Editing an antibody Fv against the phage transcriptional regulator AlpA

Target, AlpA from Desulfovibrio: MTTHEIMAIPPAIPLEGFVRTKQVLQMFPIGRTTLWRKIRAGKFPKPRKLGPKTSVWDVAELRALKDSIMREDGNEQF

Starting Fv, numbered sequentially along each chain: VH: QVQLQESGPGLVKPSETLSLTCSISGVSVRSYAWSWIRQSPGKGLEWIGYILAGGTTYYNPSLKSRLTISVDTSKNQFSLKITSVTAADTAVYYCASNKPFRNYGLAYWGQGTPVTVSS VL: EIVLTQSPATLSVSPGGRASLSCRASQSVRNDLSWYQQKPGQAPRLVIYGASNRATDISPRFSGSRSGTDFNLTISRMQSGDFAVYFCQQTDSIPWTFGQGTKLEIK

Predicted structure:
């Protein structure tokens, strides 16, 4: 056997697909109430409903927002 | 630096579709959120809607059923379509940018393009 | 929809004087209020964001403040370039809304 595969623990946030509120708050460490206020204000992507109680976000949209925040110059307020 | 410019026809007939494009230079269209705003003597400044870097759109509810805002990443542009226009849609149209997560206001504006809806 | 009511509609100030412009929100918008300056034939220009923060390259003669739902823009030592129409805007809730404007003119 010439190669050993080390199983990595899967990341809490997948590279593609959907995540739920708990994972969103891991990426954006804000309060749950703050998250929904930003959505109401149009300052954060709104979720898709997969079922009556299932709100999900496209990881690609969240990553795009994170990248936009990281490209800002100076010490501007988060 | 960051520059925005609106383009599109200045005259549109009633019941037709108003189509505008905002060309962006100095920054990728993926970097900011992008808004459309219009200004008329009767209504003043009115926010039309915007699109986030990932494609999510937010529309003013008063116009929502007639609006489409979209992004063309290959051309570094975003666009506005308003269907079924009337004289009430006559205005100067601006594209503008804001940072969606933060409270910075609309820091970059195009010069504006007048659109008249007339027979 | 949040209504922003600006007063006065027109304000006349002598060069070198001080202007105070008011914007009242119909409900709390927190500090998510911006001020814009617009000269004839030009797009609006951001002057204040977050109720009290000056935008890039804005003179310290411009100052914004908040008391509850009442917001003020103050311009000290008025210069010729400051005579324009001023708009407030809230970004607390969709739809984002603007005030109707205050025209600041030379006395």
């Amino acid at each position: 056997m010439t190669t050993h595969e080390i199983m990595a623990i899967p990341p809490a946030i997948p590279l593609e697909g959907f995540v739920r509120t708990k994972q969103v708050l891991q990426m954006f460490p804000i309060g749950r109430t703050t998250l929904w206020r930003k959505i109401r204000a149009g300052k954060f992507p709104k979720p898709r409903k997969l079922g009556p109680k299932t709100s999900v976000w496209d990881v690609a949209e969240l990553r795009a927002l994170k990248d936009s925040i990281m490209r800002e110059d100076g010490n501007e307020q988060f | 630096q960051v520059q925005l410019q609106e383009s599109g026809p200045g005259l549109v007939k009633p019941s037709e579709t108003l189509s505008l494009t905002c060309s962006i230079s100095g920054v990728s269209v993926r970097s900011y959120a992008w808004s459309w705003i219009r200004q008329s003597p009767g209504k003043g400044l009115e926010w039309i809607g915007y699109i986030l870097a990932g494609g999510t759109t937010y529309y003013n509810p008063s116009l929502k059923s007639r609006l489409t805002i979209s992004v063309d990443t290959s051309k570094n542009q975003f666009s506005l379509k308003i269907t079924s226009v009337t004289a009430a849609d006559t205005a100067v149209y601006y594209c503008a940018s804001n940072k969606p997560f933060r409270n910075y206001g609309l820091a970059y504006w195009g010069q504006g393009t007048p659109v008249t809806v007339s027979s | 929809e949040i209504v922003l009511t600006q007063s006065p509609a027109t304000l006349s100030v002598s060069p070198g004087g001080r202007a105070s412009l008011s914007c009242r929100a119909s409900q709390s918008v927190r500090n998510d209020l911006s001020w814009y300056q617009q000269k004839p034939g030009q797009a609006p220009r951001l002057v204040i964001y977050g109720a009290s923060n000056r935008a890039t390259d804005i003179s310290p003669r411009f100052s914004g403040s908040r008391s509850g739902t009442d917001f003020n823009l103050t311009i000290s030592r008025m210069q010729s370039g400051d005579f324009a129409v001023y708009f407030c805007q809230q970004t607390d809730s969709i739809p984002w809304t603007f005030g109707q404007g205050t025209k600041l003119e030379i006395k």

However plausible they seem, all structures and binding effects here are computed predictions, not measurements.

1. The first variant combines heavy S31N, F101Y and Y104G. Heavy S31 hydrogen-bonds to target S68 and R71, heavy F101 nestles among target F28, K38, F44, L65, I69 and F78, and heavy Y104 rests on target E76. The predicted outcome is essentially unchanged affinity, so the start remains the running best. The asparagine and glycine make little contact, while the tyrosine shifts toward target K43 and P45, perhaps compensating by keeping a ring against F44 and L65.

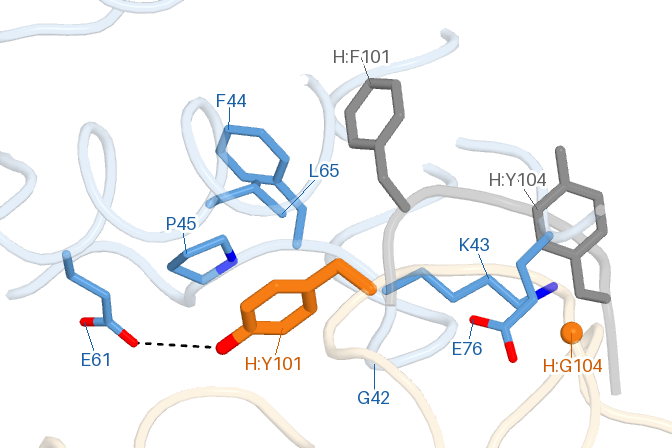
Heavy F101Y and Y104G with target F44, P45, L65 and E76; in close-ups, old side chains are gray, new ones orange and target residues blue. The close-ups each come from a single predicted structure, whose polar contacts are dashed; a bond that most other predictions lack is treated as absent in the text.

2. Heavy P100E and F101W replace a proline touching target L65 and the neighboring phenylalanine. With both, predicted binding comes out about equal to the running best, and neither is kept. The glutamate still touches L65, and the tryptophan trades target F78 for I30, suggesting that this hydrophobic patch accepts a larger ring.

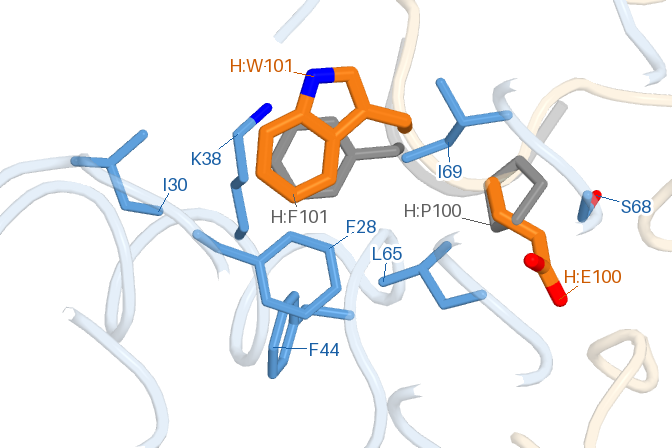
Heavy F101W and P100E with target F28, I30, F44, L65 and I69.

3. Heavy L52G removes a CDR-H2 side chain lying against target F44 and P45. Introduced into this binder, it is a predicted setback and is dropped. No reliable bound arrangement emerges, plausibly because glycine leaves that nonpolar surface uncovered.

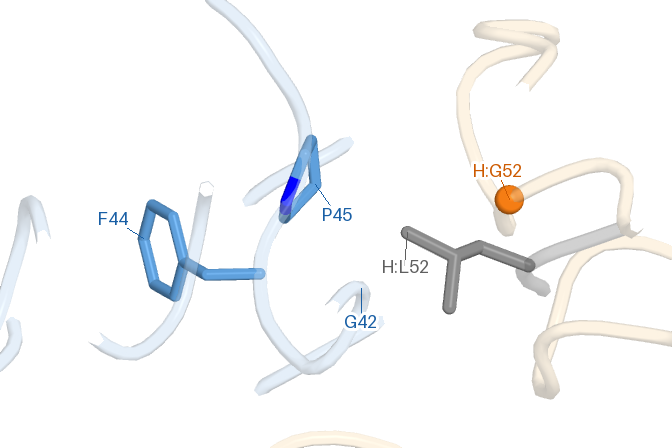
Heavy L52G with target G42, F44 and P45.

4. Heavy N103G and light D92W alter an asparagine grazing target K43 and an aspartate salt-bridged to target R40. Against the running best, the pair is predicted to be weaker and is discarded. The binding geometry becomes uncertain. Losing a charge that complements this basic helix could matter, as could a floppier CDR-H3.

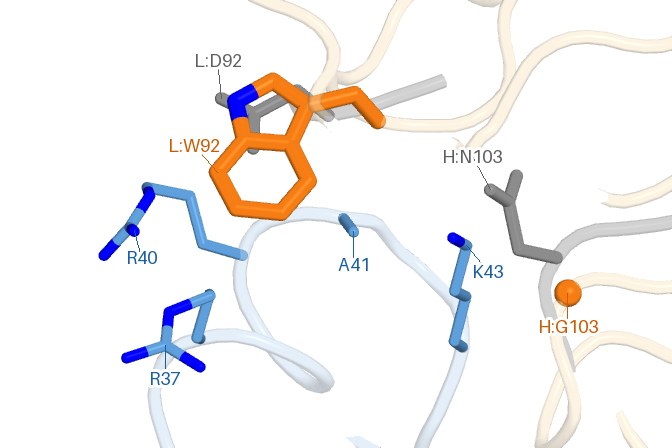
Light D92W and heavy N103G with target R37, R40 and K43.

5. Heavy L52F puts a ring in place of the leucine on target F44 and P45. The takeaway is that predicted binding improves, making this the running best. The phenylalanine also reaches target K43, and heavy F101 gains a backbone-to-backbone hydrogen bond with K43, though it leaves F78. A broad, flat side chain probably covers this loop more fully.

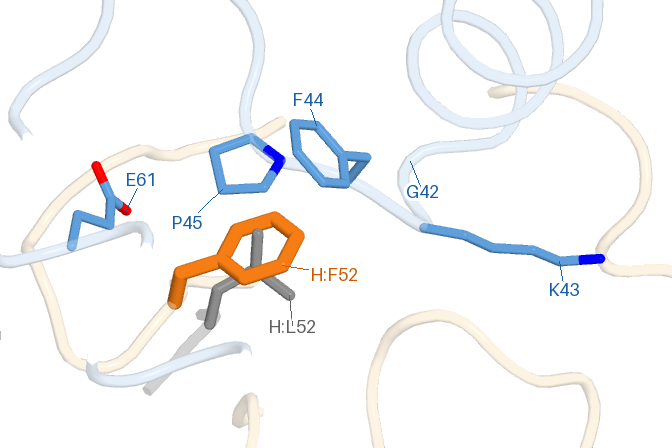
Heavy L52F with target K43, F44 and P45.

6. Light T56S and S93I change residues that now only brush the target, the first at Q77 and F78, the second at R40 and A41. The modelled complex forms about as readily, and neither edit stays. The serine has no lasting contact, while the isoleucine leans on R40, apparently adding little.

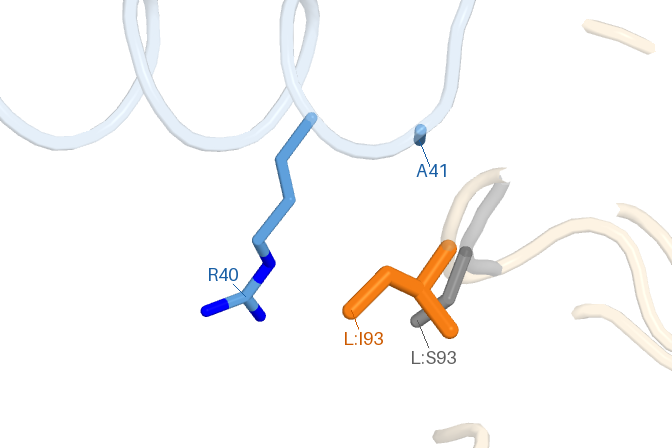
Light S93I with target R40 and A41.

7. Heavy F52L restores the leucine on the target's K43–P45 stretch, while heavy K99R replaces a lysine that touches target E72 and F78 and pairs with E76. The predicted outcome is a loss of affinity, so both are dropped. The leucine holds only P45, the arginine pairs with E72 instead, and heavy F101 loses its backbone bond to target K43. Given variant 5, the missing ring is the likelier cause.

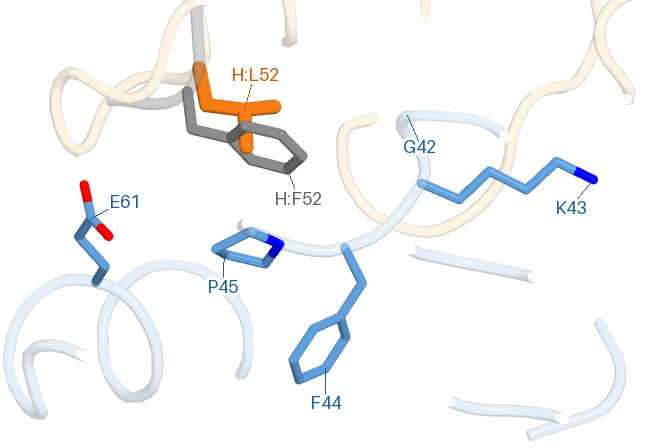
Heavy F52L with target K43, F44 and P45.

8. Heavy Y58W replaces a tyrosine that hydrogen-bonds to the backbone of target I39, F44 and K46 and lies against G42 and K46. Predicted binding comes out weaker than for the running best, so the tyrosine stays. Tryptophan retains only the packing on K46, and backbone bonds from heavy F101 and light I94 also vanish. The bulkier ring, lacking a hydroxyl, probably cannot meet the loop's exposed backbone in the same way.

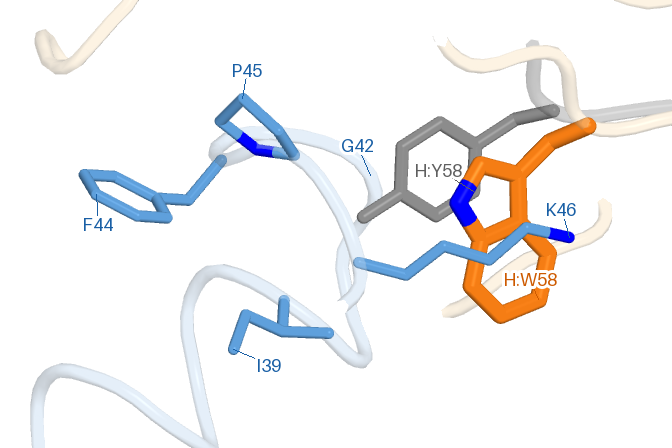
Heavy Y58W with target I39, G42, F44 and K46.

9. Heavy K99R now comes alone, replacing the lysine paired with target E76. It is predicted to be roughly neutral and is not kept. Arginine preserves the salt bridge and adds a hydrogen bond to the backbone of target S68. Either cation seems adequate, which further implicates heavy F52L in variant 7.

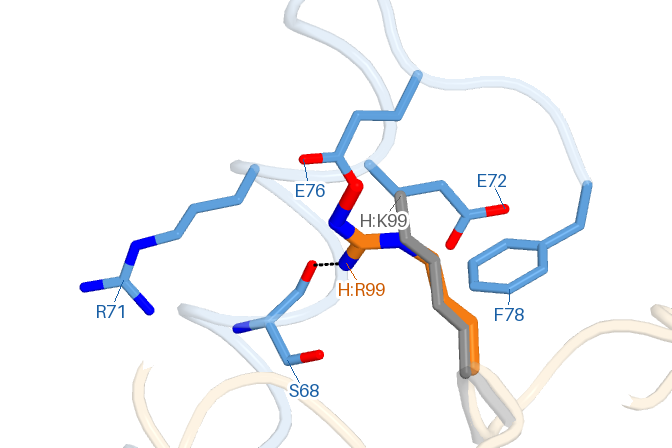
Heavy K99R with target S68, E72, E76 and F78.

10. Heavy R102T removes a salt bridge to target E72, and light S93N replaces the serine skimming target R40 and A41. Versus the running best, the pair is predicted to be stronger and takes its place. The threonine hardly reaches target K43, the asparagine settles against R40, and heavy S31 and K99 gain hydrogen bonds to target R71. The salt bridge appears dispensable, but neither edit can be credited individually.

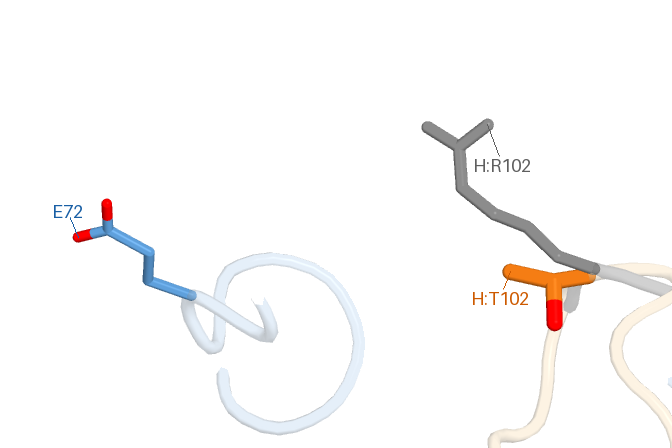
Heavy R102T with target E72.

11. Heavy T56L changes a threonine that hydrogen-bonds to target E61 and touches P45 and K46, while heavy F101A removes the ring among target F28, I30, K38, F44 and I69. Here predicted binding deteriorates sharply, and both are rejected. The leucine touches E61 without bonding to it, and the alanine reaches only target F78. Vacating the hydrophobic patch is probably costly, though the lost polar bonds may contribute.

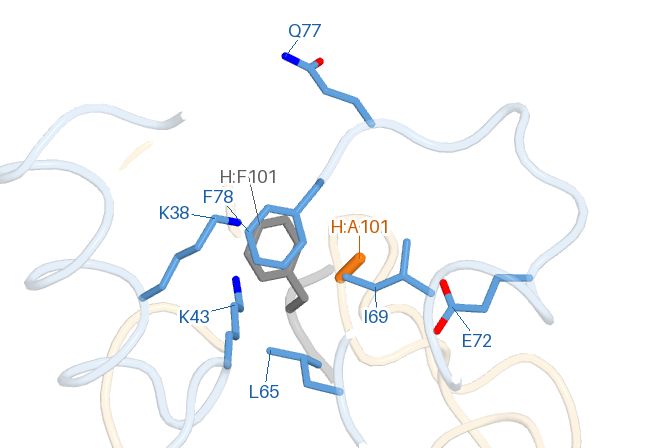
Heavy F101A with target K38, K43, I69 and F78.

12. Heavy S31A removes the hydroxyl from a serine bonded to target S68 and R71. The modelled complex forms about as readily, and the running best stands. Alanine keeps the backbone bond to S68 and simply rests against R71, so the hydroxyl seems unnecessary.

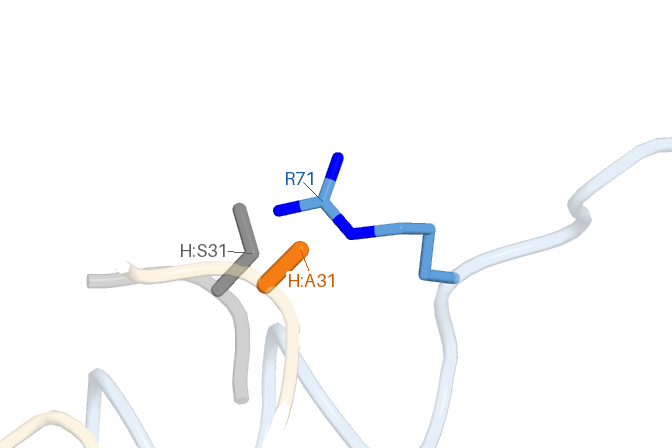
Heavy S31A with target R71.

13. This variant joins heavy Y32V and G54D with light R30Y. Heavy Y32 grazes target S68, R71 and D73, heavy G54 grazes target R48 and E61, and light R30 lies against the like-charged target R37. The predicted outcome is a large loss of affinity, and all three are dropped. The tyrosine still touches R37, but the valine loses contact, the aspartate sits near E61, and heavy T56 loses its backbone bond to E61. Repulsion between the acids is a plausible cause, though it is not isolated.

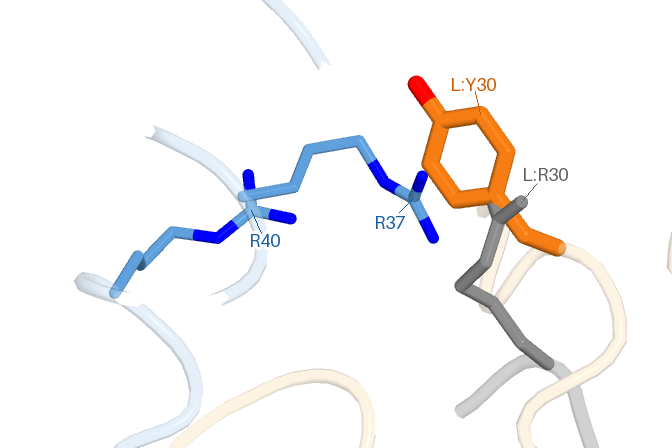
Light R30Y with target R37 and R40.

14. Heavy N98M changes a CDR-H3 residue with no stable hold on the target. Predicted binding comes out about equal to the running best, so the asparagine stays. Methionine reaches target K43, but this extra contact apparently adds little.

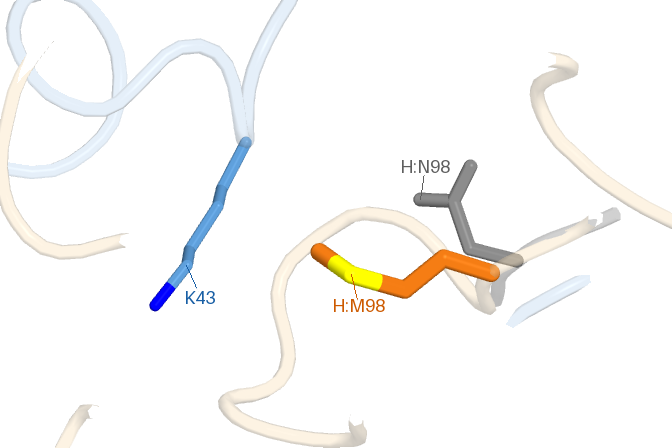
Heavy N98M with target K43.

15. Heavy S31A, Y50L and T102R replace the serine bonded to target S68 and R71, a tyrosine now just brushing target G42, and the threonine near target K43. Together they are a predicted improvement and become the running best. The alanine keeps the backbone bond to S68, while the leucine and restored arginine make only faint contacts, which do not explain the gain. Heavy S31A was neutral alone, so the other edits or the combination may be responsible.

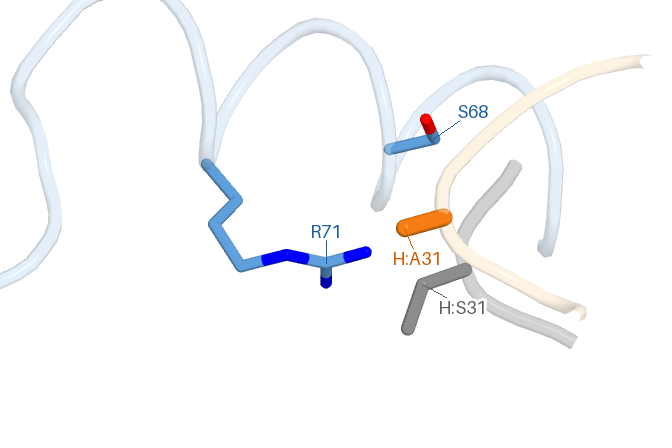
Heavy S31A with target S68 and R71.

16. Heavy Y58M and F101L replace the tyrosine bonded to the target's loop backbone and the ring in its hydrophobic patch, while light T91S changes a residue whose backbone bonds to target K43. Against the running best, the variant is predicted to be weaker and is set aside. The serine keeps its bond and the leucine keeps most contacts, but the methionine packs without hydrogen bonding. This echoes variant 8, although the smaller leucine could also matter.

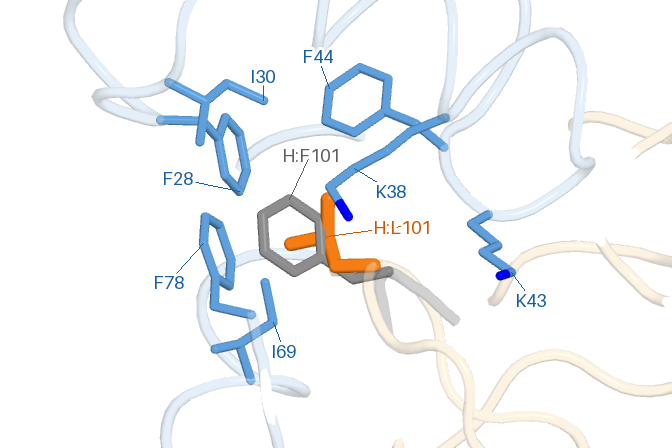
Heavy F101L with target F28, I30, K38, F44 and I69.

17. Heavy F52G strips the ring from target G42 through P45, and heavy F101W enlarges the one among target F28, I30, F44 and I69. The takeaway is a steep fall in predicted binding, and neither is kept. The glycine loses contact, and heavy T56 and Y58 each lose a hydrogen bond. The tryptophan still fills the patch and was tolerated in variant 2, making the glycine the likelier cause.

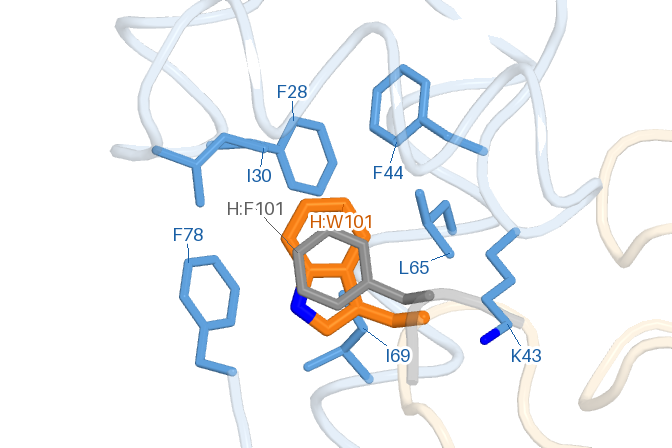
Heavy F101W with target F28, I30, F44, L65 and I69.

18. Heavy G54L replaces the glycine near target E61, and light I94V shortens a residue that touches target A41 and G42 and bonds backbone-to-backbone with R40. The modelled complex forms about as readily, leaving the running best in place. The leucine packs against target A60 and E61, so there seems to be room for an uncharged side chain. The valine keeps the backbone bond but loses its packing, and the two effects may offset each other.

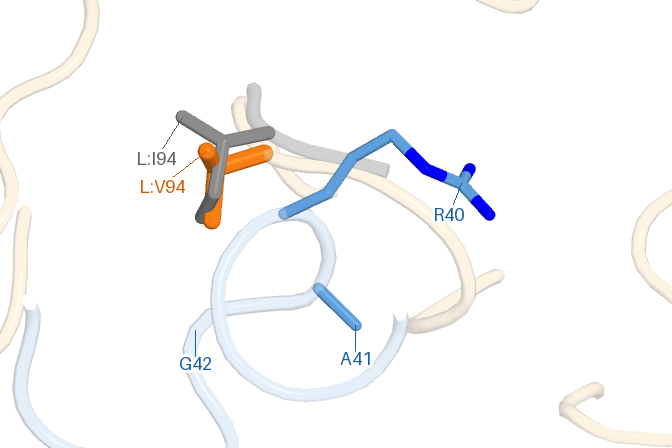
Light I94V with target R40, A41 and G42.

The best design overall is variant 15, which carries heavy S31A, Y50L and L52F and light S93N, with heavy R102 back as it began. It is predicted to bind far better than the start, with a confidently modelled interface.

Final Fv: VH: QVQLQESGPGLVKPSETLSLTCSISGVSVRAYAWSWIRQSPGKGLEWIGLIFAGGTTYYNPSLKSRLTISVDTSKNQFSLKITSVTAADTAVYYCASNKPFRNYGLAYWGQGTPVTVSS VL: EIVLTQSPATLSVSPGGRASLSCRASQSVRNDLSWYQQKPGQAPRLVIYGASNRATDISPRFSGSRSGTDFNLTISRMQSGDFAVYFCQQTDNIPWTFGQGTKLEIK

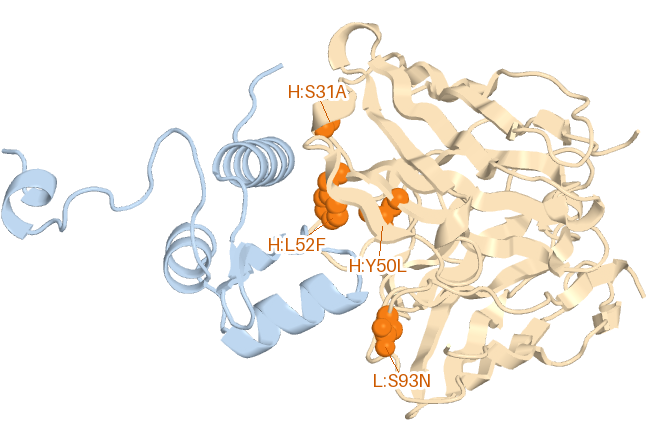
The final complex, with the target pale blue, the binder pale orange and side chains that differ from the start as orange spheres.

The predictions favor a binder that grips the target's G42–K46 loop and the adjoining hydrophobic patch. They favor phenylalanine at heavy 52 to cover the loop, tyrosine at heavy 58 to hydrogen-bond to its backbone, and an aromatic ring at heavy 101 against target F28, I30, F44 and I69. Around this core, the favored design has heavy T56 bonding to target E61, light D32 pairing with target K43, and light N93, I94 and W96 holding target R40 and A41. Heavy 31, 98 and 99 tolerate the single edits tried.

The predictions argue against shrinking heavy 52 or replacing the tyrosine at heavy 58. Less certainly, because these edits came in combinations, they disfavor a nonaromatic residue at heavy 101, an acid at heavy 54 beside target E61, and exchanging light D92 for a bulky ring.